Side-chain changes in a minibinder against an archaeal adenylate kinase

The binder covers a largely helical surface of an archaeal adenylate kinase, where exposed nonpolar side chains lie among charged ones, and extends to a neighbouring strand and loops. It has 83 residues, forming three helices and a C-terminal tail. All structures and effects described here are computational predictions, not measurements.

Target sequence: MLITITGTPGTGKTHIAKKLKNFKYFDLNGFIKKNKLFYKYDKKDMTYDVDVKKIRSLNKRFSKYLDKEKNALLKRHYDKSIDLKTLQDLLKHSSGIIIDSHLSHYLKSDLCILVKSDIKNIKKRLEKRDYAEKKIQDNIQSEIFDICLEEAVREKNNIVILKN

Starting binder sequence: MEEFIEKVRRRARRLIELLTKFGETGDERYEEEIEKVLREITELIEALEEYSKDYAEEARKIFREHYEEIRSLLFVRLKTFRI

A model of the two together, with the target as the first chain:
């Protein structure tokens, strides 16, 4: 089964992903940086600009994990948010890979987990990172405007919303 | 809290107006007004979250109605394809 986990930086995606122990963890952001799949690096903001076409080209690496039967079974669950316990129960008999990035919703998958959090919690988590003030504000604004959710919907993902 | 949601609606329309004017003119004075409106939106959403998470979600749906405008105009500013 191929799972993507997405959401604004600061929502706790990585923490959630690592709790799904039946799935191999894949750090997409780390992979992009290490393999220089970005077209620009901004030293001032410590950010990498990524071409979506490069992300989509990675699907061939993960295509062996795709499972149409699991995809069809899970579609009935995504019209409202769930908690982690419910997600774990839903996936307890499944195995495969989970791909972690706030851009992972550009990959074709069987399930797209979109992690949302209250703005207050995102702010606290981002303040603990060594981010510039502008990068923190950009991520807060991205969550307020539901950028990850809208992108995931427009990419026609099979979405489950998880409140963390 | 309907008053706060209406404040969010007014701020969303103001943000769209400012982003449009900035895109048409390139006038940097609009950047300061955009930052001010973004801070006001953040404060309103945080206040709504403390009162009711359902109302905060309803308020955020206002921005989804304008997603194309916000994303198109803020792409240069927010740089949404960044890691």

Each variant is built on and compared with the working design, the best sequence up to that point. Mutated positions always belong to the binder.

The variant with F to N at position 63, in helix 3, is predicted to bind far more weakly than the starting design. F63 rests against target I144 and F145, and with asparagine no reliable complex emerges. A small polar amide probably cannot cover this nonpolar patch. F63 stays.

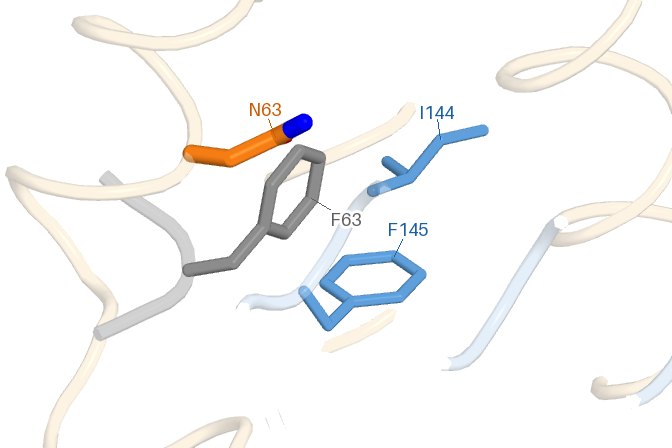
F to N at position 63 near target I144 and F145, with the old side chain gray, the new one orange and target residues blue. Only one of the repeated predictions is pictured each time, with dashes for its possible hydrogen bonds; some don't hold up in repeat predictions, and the text doesn't count them.

Introducing R to F at position 71, in helix 3, increases predicted affinity. The arginine's salt bridge to target E151 gives way to ring packing against target I147, E150 and R154, while binder F75 settles against target E151. Covering the isoleucine and the aliphatic stems of charged residues seems worth more than an exposed ion pair. The mutation enters the working design.

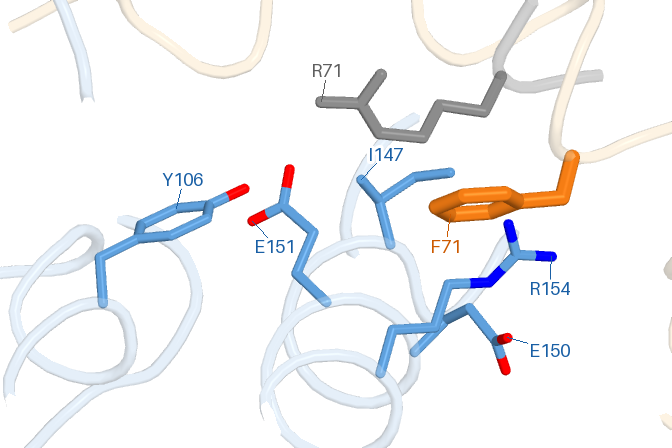
R to F at position 71, with target Y106, I147, E150, E151 and R154.

With E to F at position 46, in helix 2, the modelled binder is about as tight as the working design. The glutamate touches target I119 and pairs with K123, whereas the ring lies against target I119, K120, K123 and I140. Broader packing may just offset the lost salt bridge. The variant is set aside.

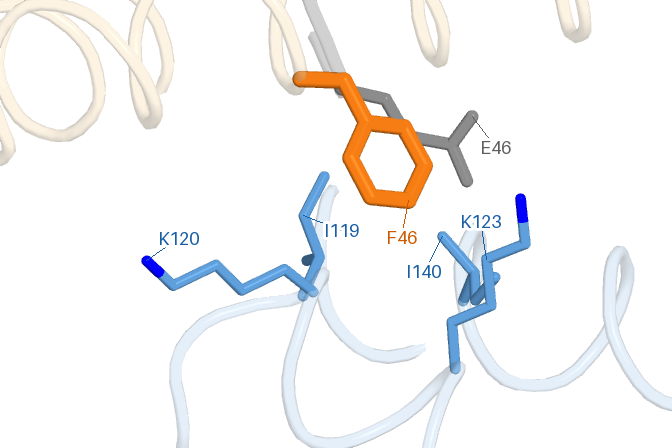
E to F at position 46, with target I119, K120, K123 and I140.

The variant combining R to Q at position 60 in helix 3 with F to H at position 81 in the tail is expected to match the working design. Q60 keeps a hydrogen bond to the target I144 backbone but loses the salt bridge to target D146. H81 preserves the phenylalanine's contacts and adds hydrogen bonds to target Y106 and E151. The effects may cancel or both be small, and neither mutation is kept.

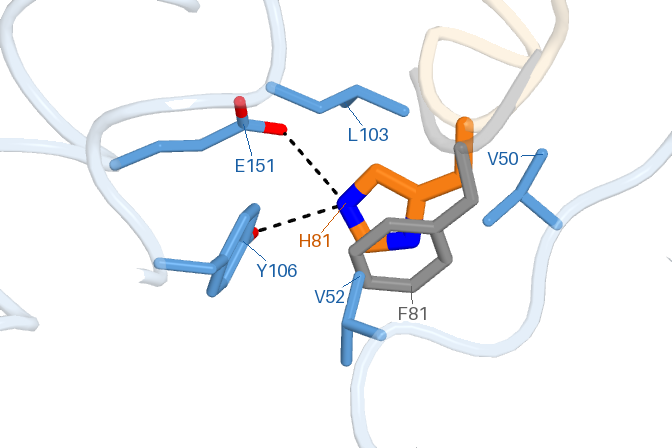
F to H at position 81, with target V50, V52, Y106 and E151.

Introducing L to F at position 38, in helix 2, lowers predicted affinity. Both side chains touch target Q141 and F145, so the contacts do not explain the loss. The rigid ring may fit less comfortably than leucine, which is retained.

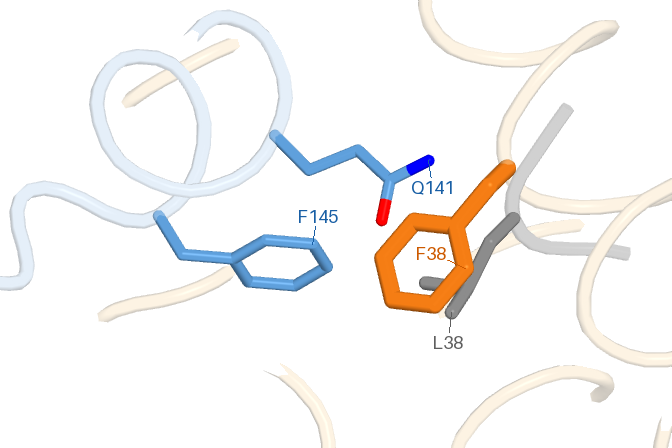
L to F at position 38, with target Q141 and F145.

Pairing L to I at position 15 in helix 1 with I to V at position 83 in the tail gives a much looser binder in the model. L15 touches target F145, and I83 nestles among target N29, I32, K33, V50 and L103. Although both mutations are conservative, no dependable pose results. This variant cannot show which is responsible, and both are dropped.

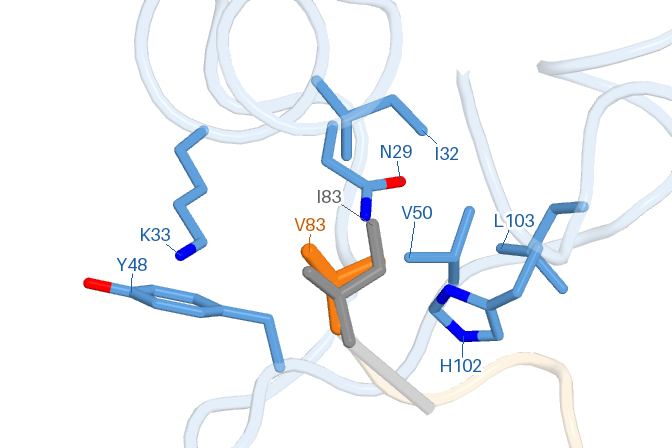
I to V at position 83, with target N29, I32, K33, V50 and L103.

The variant with E to D at position 49, in helix 2, is expected to bind far more weakly. E49 lies against target D118 and I119 and hydrogen-bonds to the backbone of target I119 and K120. Aspartate, one methylene shorter, apparently cannot reach that backbone, yet remains near the like charge of D118. Glutamate stays.

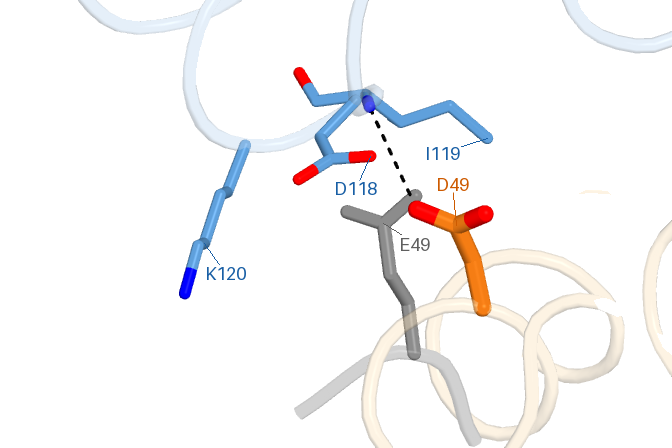
E to D at position 49, with target D118, I119 and K120.

Introducing E to A at position 50, in helix 2, leaves predicted affinity essentially unchanged. The salt bridge to target K120 disappears and alanine makes no lasting contact, suggesting that this ion pair contributes little. The mutation is not adopted.

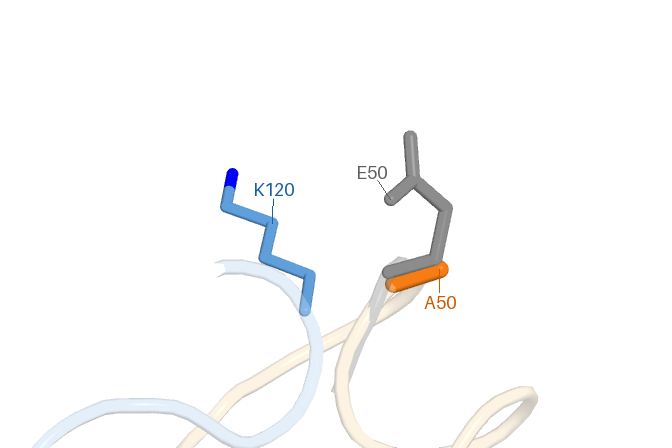
E to A at position 50, with target K120.

With R to H at position 64, in helix 3, the computed binding is about as tight as before. A hydrogen bond and packing against target D146 replace the salt bridge to that residue and seem to serve equally well. The working design keeps arginine.

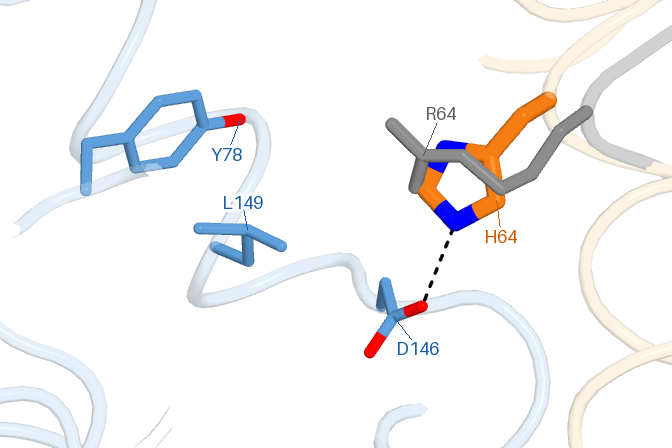
R to H at position 64, with target Y78, D146 and L149.

The variant with E to K at position 49 is predicted to bind far more weakly, and it yields no trustworthy pose. Lysine could in principle pair with target D118, but it cannot accept hydrogen bonds from the target I119 and K120 backbone. Those bonds evidently matter more than matching the nearby charge, and E49 remains.

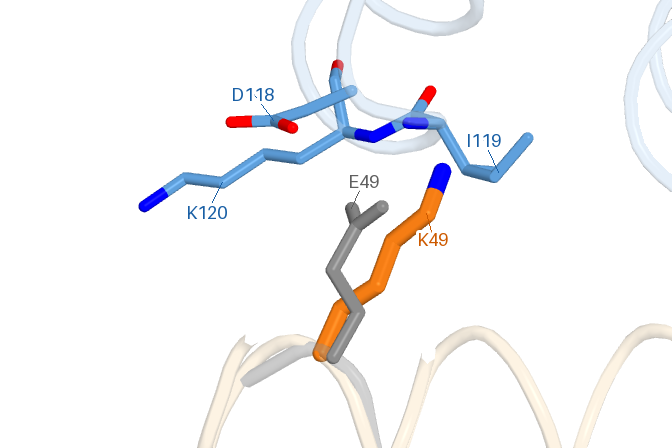
E to K at position 49, overlaid on the earlier design's pose, with target D118, I119 and K120.

Introducing L to Q at position 78, in helix 3, decreases predicted affinity. Leucine fits against target Q141 and I147, whereas glutamine holds no stable contact, and binder F75 also loses its contact with target E151. The site appears to need a nonpolar side chain, so leucine stays.

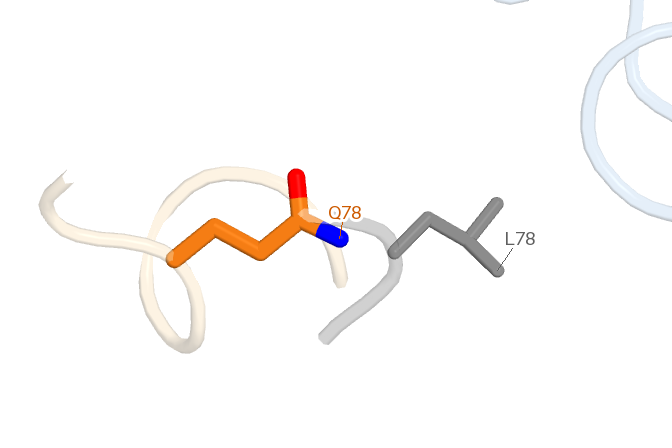
L to Q at position 78, with the old binder overlaid on the new pose and no target residue near enough to draw.

Combining E to F at position 46 with F to Q at position 75, in helix 3, gives a tighter binder in the model. F46 again spreads over target I119, K120, K123 and I140. Q75 hydrogen-bonds to target E151, which the ring only touched, and binder T42 gains a hydrogen bond to target Q141. Since F46 alone was neutral, the gain seems to require Q75, a donor suited to a carboxylate, though Q75 is not tested alone. Both mutations are carried forward.

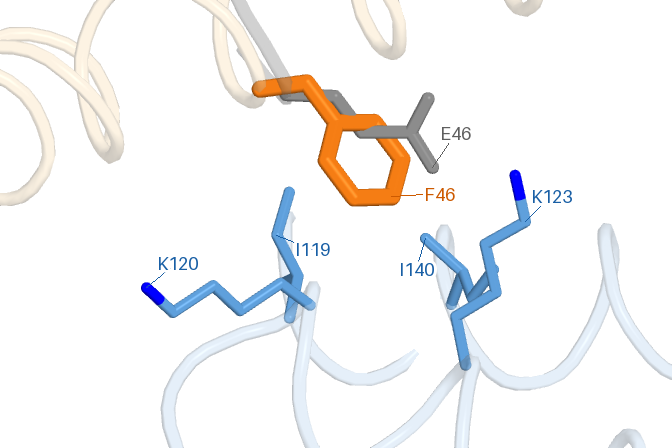
E to F at position 46, with target I119, K120, K123 and I140.

The variant with I to F at position 45, in helix 2, is expected to bind more strongly. Isoleucine touches target I119 and I144, while phenylalanine touches only I144. Binder Y67 gains packing on target F145, and binder R60 loses its salt bridges. These contacts do not clearly explain the gain, although the larger ring may seat the helices better on the nonpolar patch. F45 joins the working design.

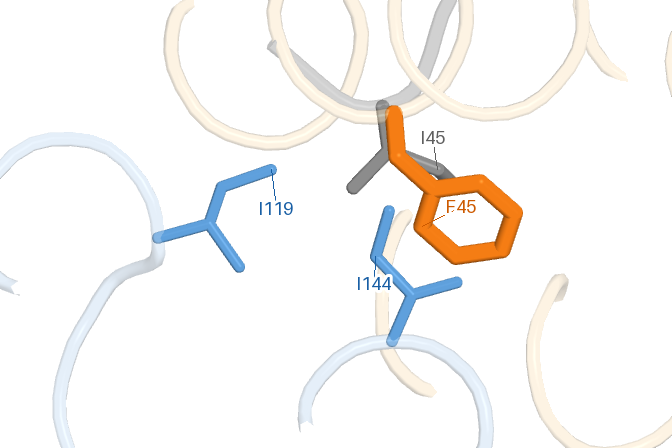
I to F at position 45, with target I119 and I144.

Introducing F to H at position 81 by itself leaves predicted affinity about the same. Either ring lies against target V52 and Y106, with the main chain bonded to target V50. Histidine's extra hydrogen bonds to target Y106 and E151 may only repay the cost of shedding water. F81 is retained.

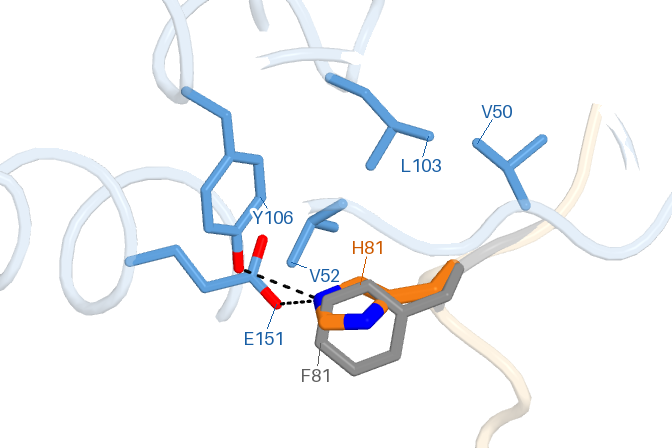
F to H at position 81, with target V50, V52, Y106 and E151.

With both F to H at position 81 and I to V at position 83, the modelled binder is about as tight as the working design. H81 behaves as before. V83 loses contact with target H102 but keeps the remaining packing and the backbone bond to target Y48. This tolerance points to position 15 as the likelier cause of the earlier loss with V83, although the surrounding sequence differs. Neither mutation is kept.

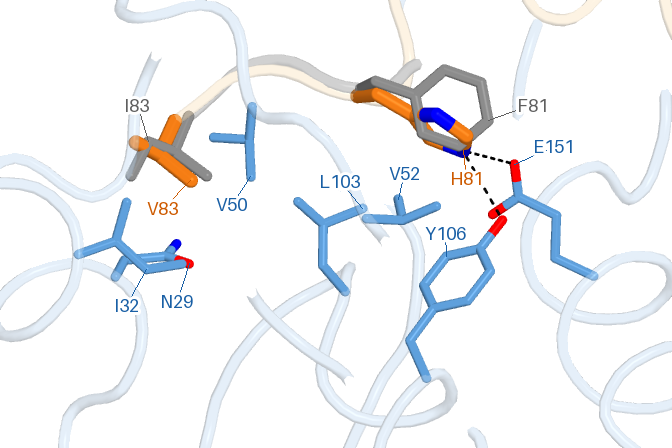
F to H at position 81 and I to V at position 83, with target N29, I32, V50, V52, Y106 and E151.

The variant combining E to M at position 49 with T to F at position 80, in the tail, is predicted to bind far more weakly. Methionine loses the glutamate's backbone hydrogen bonds and only grazes target K120. F80 gives up threonine's hydrogen bond to target E151 but packs widely, including against target H102, L103, H105 and C148. The other mutations at position 49 make methionine the likelier cause, but the effect of F80 alone is unknown. Both are discarded.

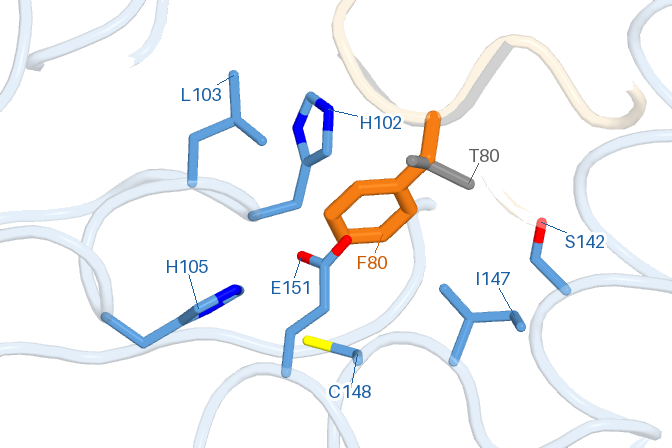
T to F at position 80, with target H102, L103, H105, I147, C148 and E151.

Introducing R to K at position 64 has no clear effect on predicted affinity. Lysine keeps the salt bridge to target D146 and also packs against it. As with histidine, a different polar partner seems sufficient, and arginine remains.

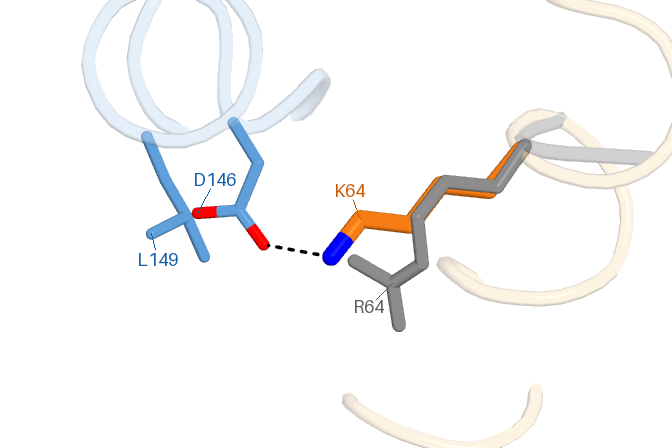
R to K at position 64, with target D146 and L149.

With K to R at position 79, in the tail, the computed binding is on par with the working design. Lysine only brushes target D45 and D138, while arginine forms a salt bridge with D45. Competition from water probably limits its value, and the mutation is not adopted.

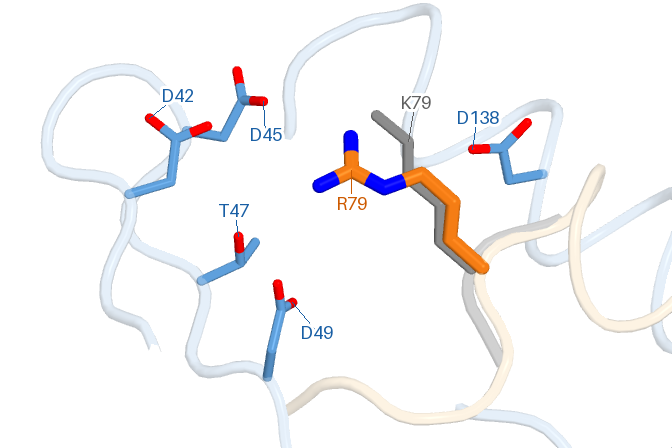
K to R at position 79, with target D42, D45, T47, D49 and D138.

The best design overall carries I to F at position 45, E to F at position 46, R to F at position 71 and F to Q at position 75. Its modelled interface is confident, and it is predicted to bind far better than the starting design.

Final binder sequence: MEEFIEKVRRRARRLIELLTKFGETGDERYEEEIEKVLREITELFFALEEYSKDYAEEARKIFREHYEEIFSLLQVRLKTFRI

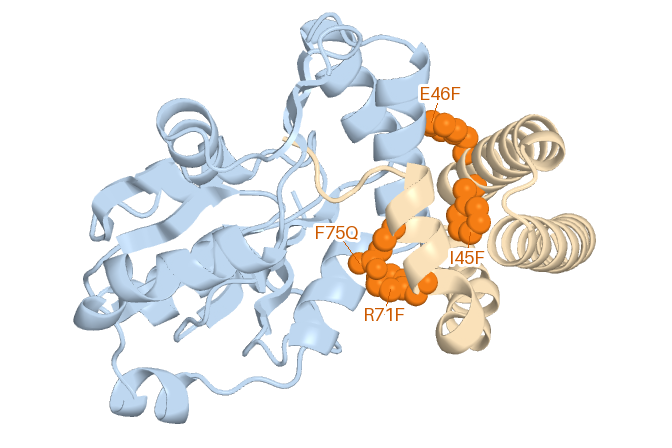
The final complex, with the target pale blue, the binder pale orange and side chains that differ from the start as orange spheres.

The predictions favor a binder that surrounds target I144 and F145 with nonpolar side chains: phenylalanine at binder positions 45 and 63, and leucine at 38, 78 and probably 15. They also favor phenylalanine at 71 over target I147, and F46 together with Q75, which hydrogen-bonds to target E151. Position 49 calls for glutamate, whose length and carboxylate suit the backbone of target I119 and K120. The tail bonds to the backbone of target Y48 and V50, and it accepts either tested ring at 81 and, alongside H81, valine at 83. Salt bridges from positions 50, 64 and 79 appear to matter little. The changes to avoid are polar amides at 63 or 78, a bulky ring at 38, and a shorter, positive or nonpolar replacement for E49.